# Fitting a minibinder to riboflavin synthase

How do you cover a greasy helix while satisfying the polar groups next door? That is the problem at this site on bacterial riboflavin synthase, where a helix bearing leucines and a tyrosine lies beside loops and strands that offer backbone amides, a serine and a lysine.

Here is the target: MFTGLVESTGTITQIENLGEQARYTVQLPFYAELALGDSVATNGCCLTVASLDQDTASFDILSQTLKVTSLGHLKVGSLVNLERALRPSDRLGGHFVQGHVDGTGEILDLSEHGQDHRFEVSLPESIYKYCIGKGSLAVDGISLTIAELTDNSAVFWITPHTFEHTNLADKKLGDPVNLEADLLAKYTEKLLSSKA

And here is our starting binder, 90 residues long: GKGLSKRQQRRATRKADRFAERKVEEMRGELSERELRELERKLKKFMRLIIRNRGKKMSKKDKEDLGEVFNEMLEHFELMEEALDFLAKI

Co-folded model of the target and the binder:
């Protein structure tokens, strides 16, 4: 379980194709605090530490996961958003994020407006149905408040801090991003549509 | 489908209010008196929004109020999940 409060970015240093899986190696600042089997959200996708070497951690990722998430578009040198799994004693910021990517969207806008950035991401119908104005959406593992919903997209206002301390500073129009709908929104929608 | 009648809403609201009061009281050792009162108010608001909109399309304003409650209750995810489970039964 995660919060969507990105702890740091990391850099992809190696991608090794293993057939039905690929091994992605990430240089990350908290490497000394990781152990084999730990869960780390990488662009909002929950991955398990498979090996540790110096200042890197490696994750084995199924081919299907690479096909259905933006992780398959990463290259050596790519920046990724990183978050370690919540401990029972941690205080929650952001919102609850499972690290189970529901799908991807494309960046439609990431332009500077005053001090903030206007960030707009397309939403597939399977995710749009759970989106609520003023609610939360995890985008590449970043917990963001929906400022506006259009017919097929969500708009967010990104602070300078968030822009500079996440992978957003390296993103371009058309780039895919991982999306995870709010778990409470999913549960609430199911309840609202059911009969007592 | 059809929404709840006014009588059904009042009955459900009484049950939801009692649930909220009980669950918040269970947290007394973890929260200050002020925090307990605020949590109870937020939880009641959340549950009442669900009751009012059950079986019908939510207005834009009610959707936004719901989104705000989700953000206000971030630290209490498990409590909100329990509240939704409770509402599903009544």
């Amino acid at each position: 379980m995660f919060t969507g409060l990105v702890e740091s970015t990391g850099t992809i240093t190696q991608i090794e194709n293993l057939g039905e899986q690929a091994r992605y190696t990430v240089q990350l600042p908290f490497y000394a605090e990781l152990a084999l089997g730990d869960s780390v959200a990488t662009n909002g996708c929950c991955l398990t530490v498979a090996s540790l070497d110096q200042d890197t951690a490696s994750f084995d990722i199924l081919s299907q996961t690479l096909k259905v998430t933006s992780l398959g578009h990463l290259k050596v040198g790519s920046l990724v958003n990183l978050e370690r799994a919540l401990r029972p004693s941690d205080r929650l910021g952001g919102h609850f994020v499972q690290g189970h990517v529901d799908g991807t969207g494309e960046i439609l806008d990431l332009s500077e407006h005053g001090q903030d950035h206007r960030f707009e991401v397309s939403l597939p119908e399977s995710i749009y149905k759970y989106c609520i104005g003023k609610g939360s959406l995890a985008v590449d593992g970043i917990s963001l408040t929906i400022a506006e919903l259009t017919d097929n997209s969500a708009v967010f206002w990104i602070t300078p801090h968030t822009f500079e301390h996440t992978n957003l500073a390296d993103k371009k129009l058309g780039d895919p991003v991982n999306l995870e709908a709010d778990l409470l929104a999913k549960y609430t929608e199911k309840l609202l549509s059911s009969k007592a | 489908g059809k929404g709840l009648s006014k009588r059904q809403q009042r009955r459900a609201t009484r049950k939801a209010d009692r649930f909220a009061e009980r669950k918040v009281e269970e947290m007394r050792g973890e929260l200050s008196e002020r925090e307990l009162r605020e949590l109870e108010r937020k939880l009641k608001k959340f549950m009442r929004l669900i009751i009012r909109n059950r079986g019908k399309k939510m207005s834009k304003k009610d959707k936004e109020d719901l989104g705000e409650v989700f953000n206000e209750m971030l630290e209490h995810f498990e409590l909100m999940e329990e509240a939704l489970d409770f509402l599903a039964k009544i």

All the structures and binding outcomes that follow are computed predictions, and none has been measured. Each mutant is built on the best binder so far, the incumbent, and compared with it. Changes are always in the binder, and any residue numbered above 90 is the target's.

## Along the target's terminal helix

We begin with Gly55→Gln, Glu75→Arg, Leu87→Arg and Ala88→Tyr, which together are strongly disfavored by the calculation. In the incumbent, Gly55 makes a backbone hydrogen bond with target Leu192, Leu87 and, more lightly, Ala88 touch Leu191, and Glu75 lies near Arg91. The mutant cannot be placed reliably. Putting charge against a leucine may hurt, but we cannot single out any change.

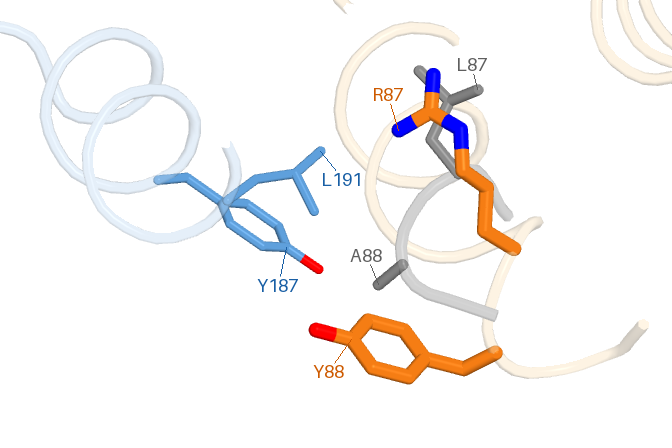
Leu87→Arg and Ala88→Tyr are overlaid on the earlier pose near target Tyr187 and Leu191, with old side chains gray, new ones orange and target residues blue. Only one of the repeated predictions is pictured each time, with dashes for its possible hydrogen bonds; a bond that most other predictions lack is treated as absent in the text.

With Arg54→Met, predicted affinity is essentially unchanged. This loop residue trades contact with target Ala196 for Leu191 and Lys195, while the backbones of binder Ala88 and Ile90 gain hydrogen bonds to Lys195. The new contacts bring no net advantage, so arginine stays.

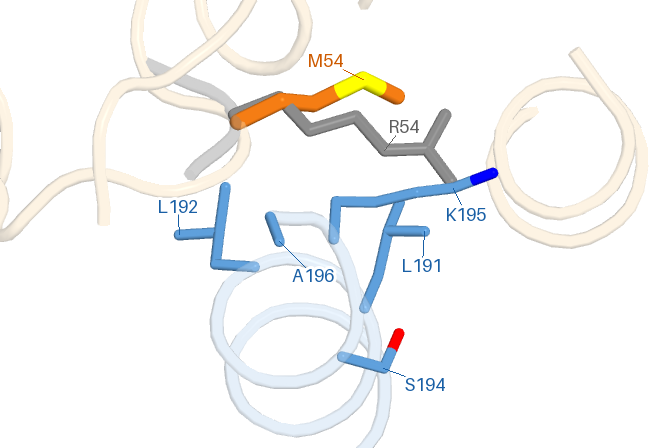
Arg54→Met is shown with target Leu191, Lys195 and Ala196.

Arg54→His is predicted to destabilize the complex. Where arginine reached target Ala196, we now have no dependable arrangement to inspect. Perhaps a long, flexible chain, like arginine's or methionine's, fits here better than a short, rigid ring.

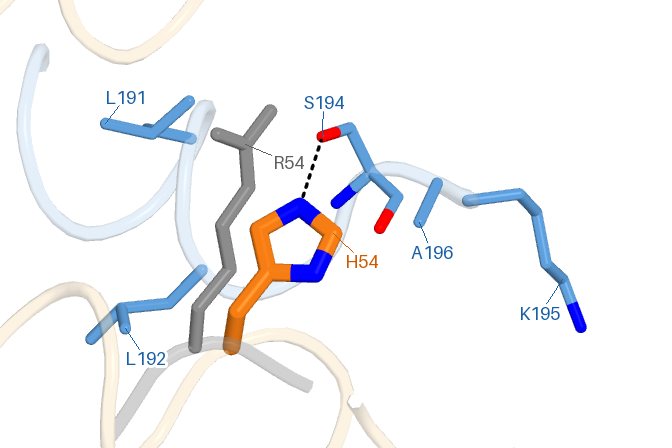
Arg54→His appears beside target Leu191, Ser194 and Ala196.

Now take Glu81→Phe: predicted affinity increases sharply. Glutamate, on the binder's fourth helix, lay against target Tyr187 alone. Phenylalanine keeps that contact and reaches Leu183 and Leu184 too. It probably buries this nonpolar patch without the cost of stripping water from a carboxylate. This mutant becomes the incumbent.

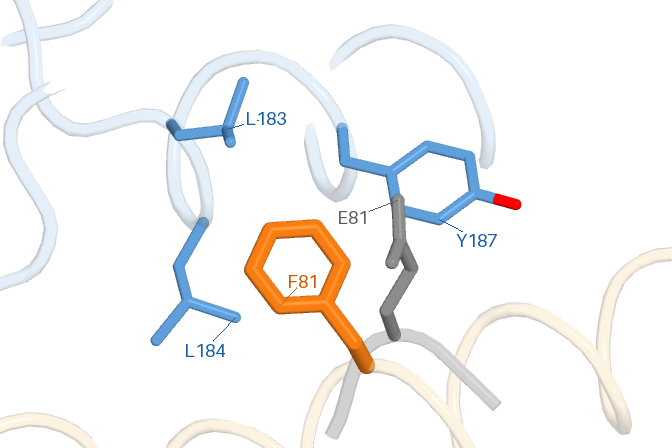
Glu81→Phe faces target Leu183, Leu184 and Tyr187.

Combining Arg54→Leu, Gly67→Ala, Met80→Gln and Leu84→His is expected to hurt badly. In the incumbent, Arg54 now hydrogen-bonds to target Ser194, Gly67 grazes Ile132 through Lys134, Met80 meets Leu184, and Leu84 covers Tyr187 and Thr188. The mutant yields no trustworthy model, and the cause could lie at any of these places.

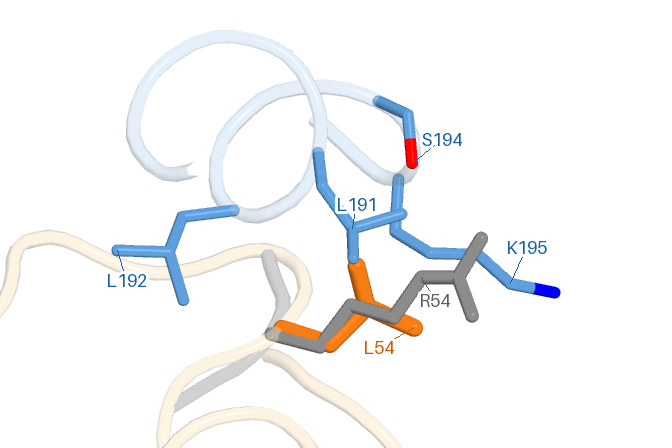
Arg54→Leu is superimposed on the earlier pose beside target Leu191, Leu192 and Ser194.

## Around target Ile132, and out at the chain ends

Lys63→Ser is favored by the calculation. On the binder's third helix, lysine only brushed target Ile132, and serine brushes both Ile132 and Gly133. Such faint contacts do not really explain the gain, but we carry serine forward.

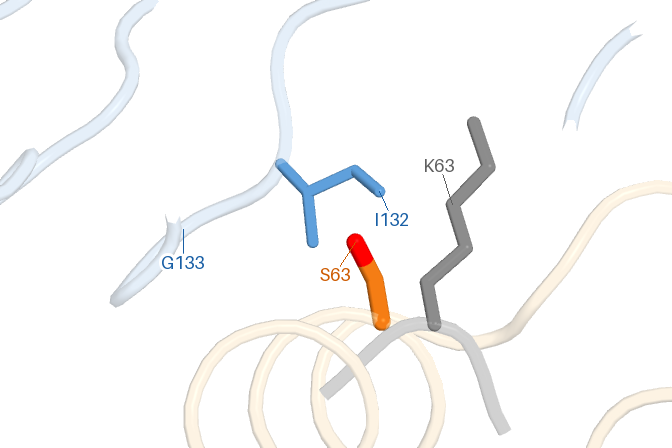
Lys63→Ser sits next to target Ile132 and Gly133.

One helical turn along, Gly67→Ile makes predicted affinity decrease steeply. Glycine, with no side chain, already skims target Ile132 through Gly135, and with isoleucine no convincing complex emerges. The likely reading is that the helix passes too close to leave room for a branched side chain.

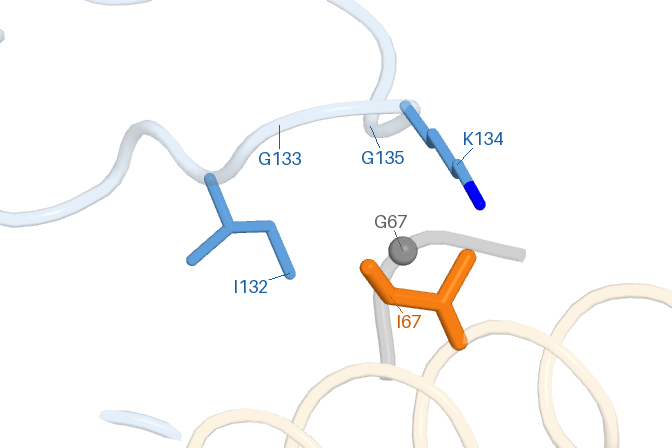
Gly67→Ile is drawn with target Ile132 through Gly135.

Near the binder's amino terminus, Leu4→Arg makes no real difference to the prediction. Leucine rested on the target's terminal Ala196, which arginine scarcely reaches. That peripheral contact seems to matter little, and the incumbent stands.

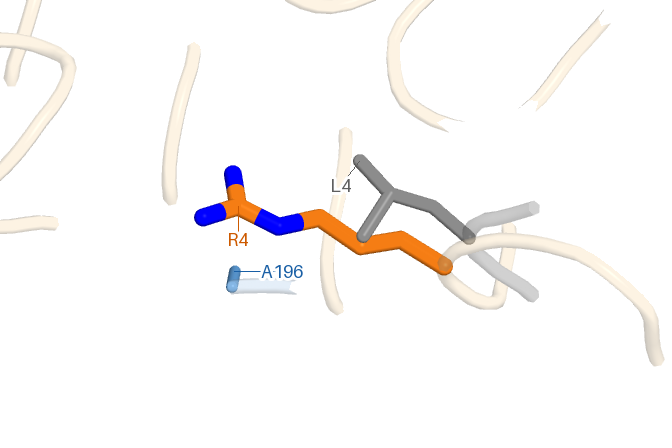
Leu4→Arg is shown near target Ala196.

## The target's His95 loop and nearby strand

The pair Glu64→Asp and Leu74→Tyr is neither favored nor disfavored. The shorter aspartate keeps target Lys134 but lets go of Gly133. Tyrosine, in the loop between the binder's third and fourth helices, meets Leu92, Gly94 and His95 just as leucine did. We keep neither change.

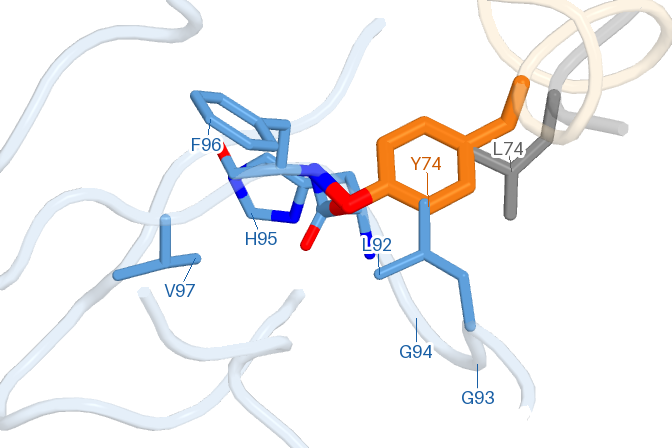
Leu74→Tyr lies along the target loop from Leu92 to Val97.

What about Asn71→Ser? Predicted affinity holds about level. Asparagine, on the third helix, hydrogen-bonds to target Ser136 and the backbone of Lys134, whereas serine makes no persistent contact. Those bonds may do little more than repay the ones given up with water. Asparagine remains in place.

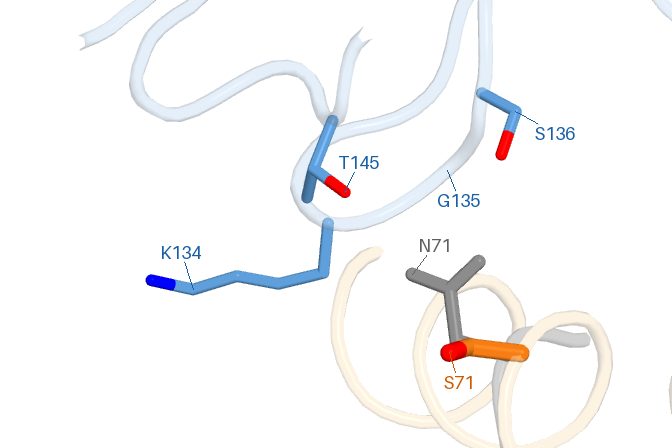
Asn71→Ser appears with target Lys134, Gly135, Ser136 and Thr145.

Phe77→Glu comes out neutral in the calculation. Phenylalanine, on the fourth helix, leaned on target Phe96. Glutamate does too, adding contact with His95 and a hydrogen bond to the Phe96 backbone. But it approaches the negative charge of Asp182, while binder Asn71 loses its bond to Ser136 and Leu74 its contact with Leu92. Gains and losses plausibly cancel, and the incumbent stays.

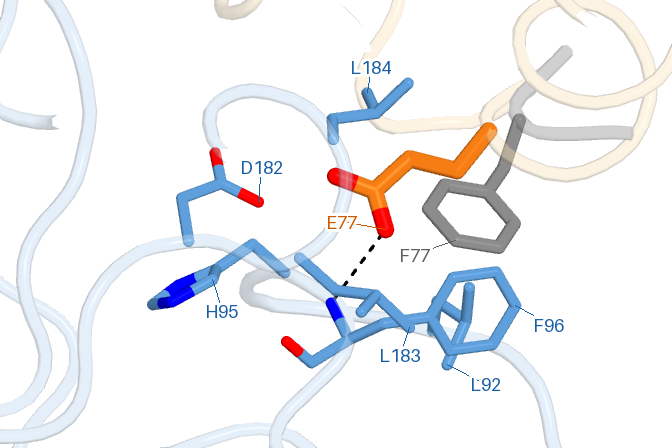
Phe77→Glu is shown among target His95, Phe96 and Asp182.

## Between the target's helix and its loops

Phe46→Ser, Arg54→Tyr, Leu66→Asn and Glu68→Tyr together are predicted to destabilize the complex severely. Beforehand, Phe46 on the second helix just reaches target Thr188, Arg54 engages Leu191 and Ser194, Leu66 touches Ile132, and Glu68 lies along Lys134. Afterward, the binder's position is uncertain. Making two hydrophobic residues polar might loosen its own fold, though either tyrosine could also contribute.

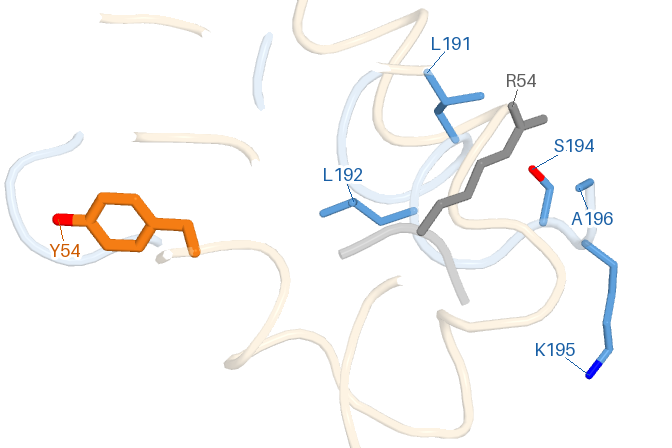
Arg54→Tyr is laid onto the earlier pose near target Leu191, Ser194 and Lys195.

Phe70→Met with Phe77→Ile is expected to help, and gives us a new incumbent. Methionine, on the third helix, still bridges target Ile132, Leu184 and Ala185 but gives up Thr188, and isoleucine stays against Phe96. Binder Leu66 and Leu74 also slip away from Ile132 and Leu92, respectively. Lost contacts hardly explain an improvement. The smaller side chains may settle more comfortably, but the credit belongs to the pair.

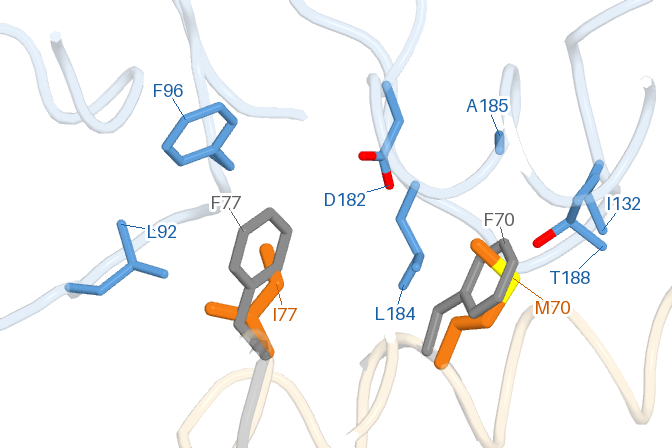
Phe70→Met and Phe77→Ile are drawn with target Phe96, Ile132, Leu184 and Ala185.

Next come Ser63→Glu, Leu74→Ile, Ile77→Thr and Met80→Gln, jointly predicted to stabilize the complex. Where serine made only glancing contact, Glu63 lies against target Ile132 and hydrogen-bonds to the backbone of Gly133. Ile74 adds Gly94 to the existing His95 contact, while Thr77 and Gln80 keep Phe96 and Leu184, respectively. A carboxylate is a good partner for a backbone NH, but nothing here isolates its contribution. All four changes go forward.

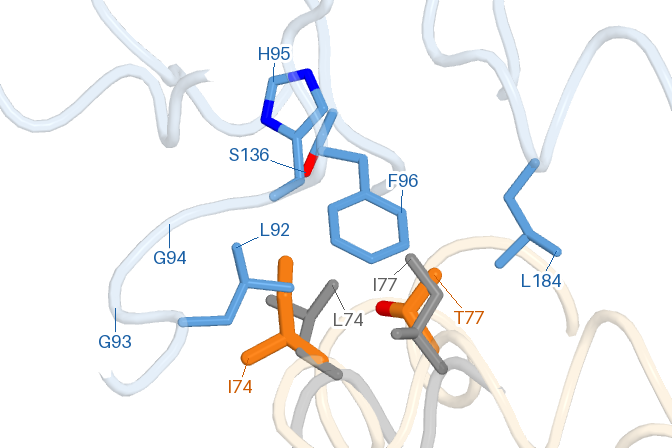
Leu74→Ile and Ile77→Thr appear beside target Gly94, His95 and Phe96.

With Arg54→Leu, Leu66→Ile, Met70→Ser and Leu84→Trp, predicted affinity decreases greatly. In the incumbent, Arg54 bonds to target Ser194, Leu66 makes only faint contacts, Met70 bridges loop and helix, and Leu84 nestles among Tyr187, Thr188 and Leu191. Serine may leave a hollow and tryptophan may crowd the target helix, but without a credible model of the mutant these remain guesses.

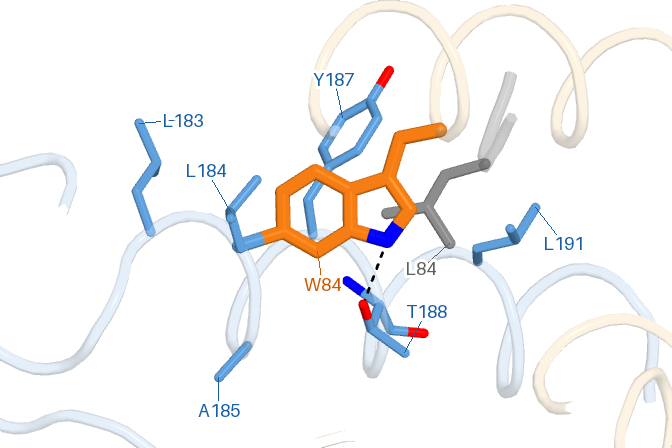
Leu84→Trp is overlaid on the earlier pose against target Tyr187, Thr188 and Leu191.

## The whole interface

The best design overall therefore carries Lys63→Glu, Phe70→Met, Leu74→Ile, Phe77→Thr, Met80→Gln and Glu81→Phe. The calculation strongly favors it over the start and models its interface with confidence.

Its sequence is: GKGLSKRQQRRATRKADRFAERKVEEMRGELSERELRELERKLKKFMRLIIRNRGKKMSKKDEEDLGEVMNEMIEHTELQFEALDFLAKI

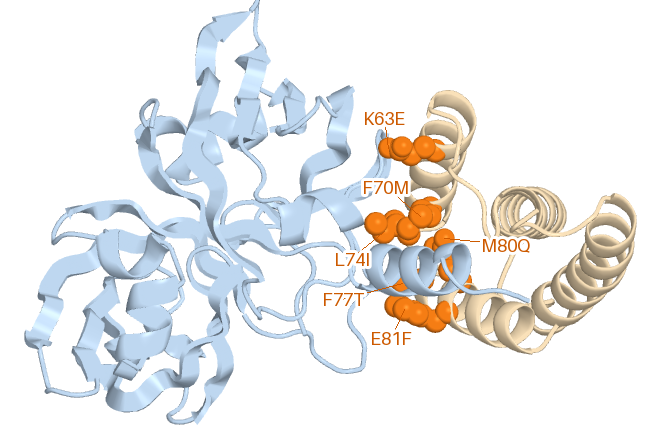
The final complex shows the target in pale blue and the binder in pale orange, with side chains that differ from the start as orange spheres.

So what does this target want? The predictions favor nonpolar cover along its terminal helix. The clearest case is phenylalanine at binder position 81, over target Leu183, Leu184 and Tyr187. Binder Ile50, Leu84 and Leu87 extend that cover, and Met70 links it to target Ile132, although none of these is tested alone.

Toward the target's loops, the favored combination has Glu63 bonding to backbone, Ile74 against target His95, and Thr77 against target Phe96. Position 77 accepts quite different side chains, and the hydrogen bonds of Asn71 appear dispensable. Elsewhere, the predictions favor glycine at 67 and a long, flexible residue at 54.

They argue against bulk at 67, histidine at 54 and a carboxylate at 81. More tentatively, because those changes come only in groups, they also discourage serine at 70, histidine or tryptophan at 84, and arginine at 87, all on the face that covers the target's helix.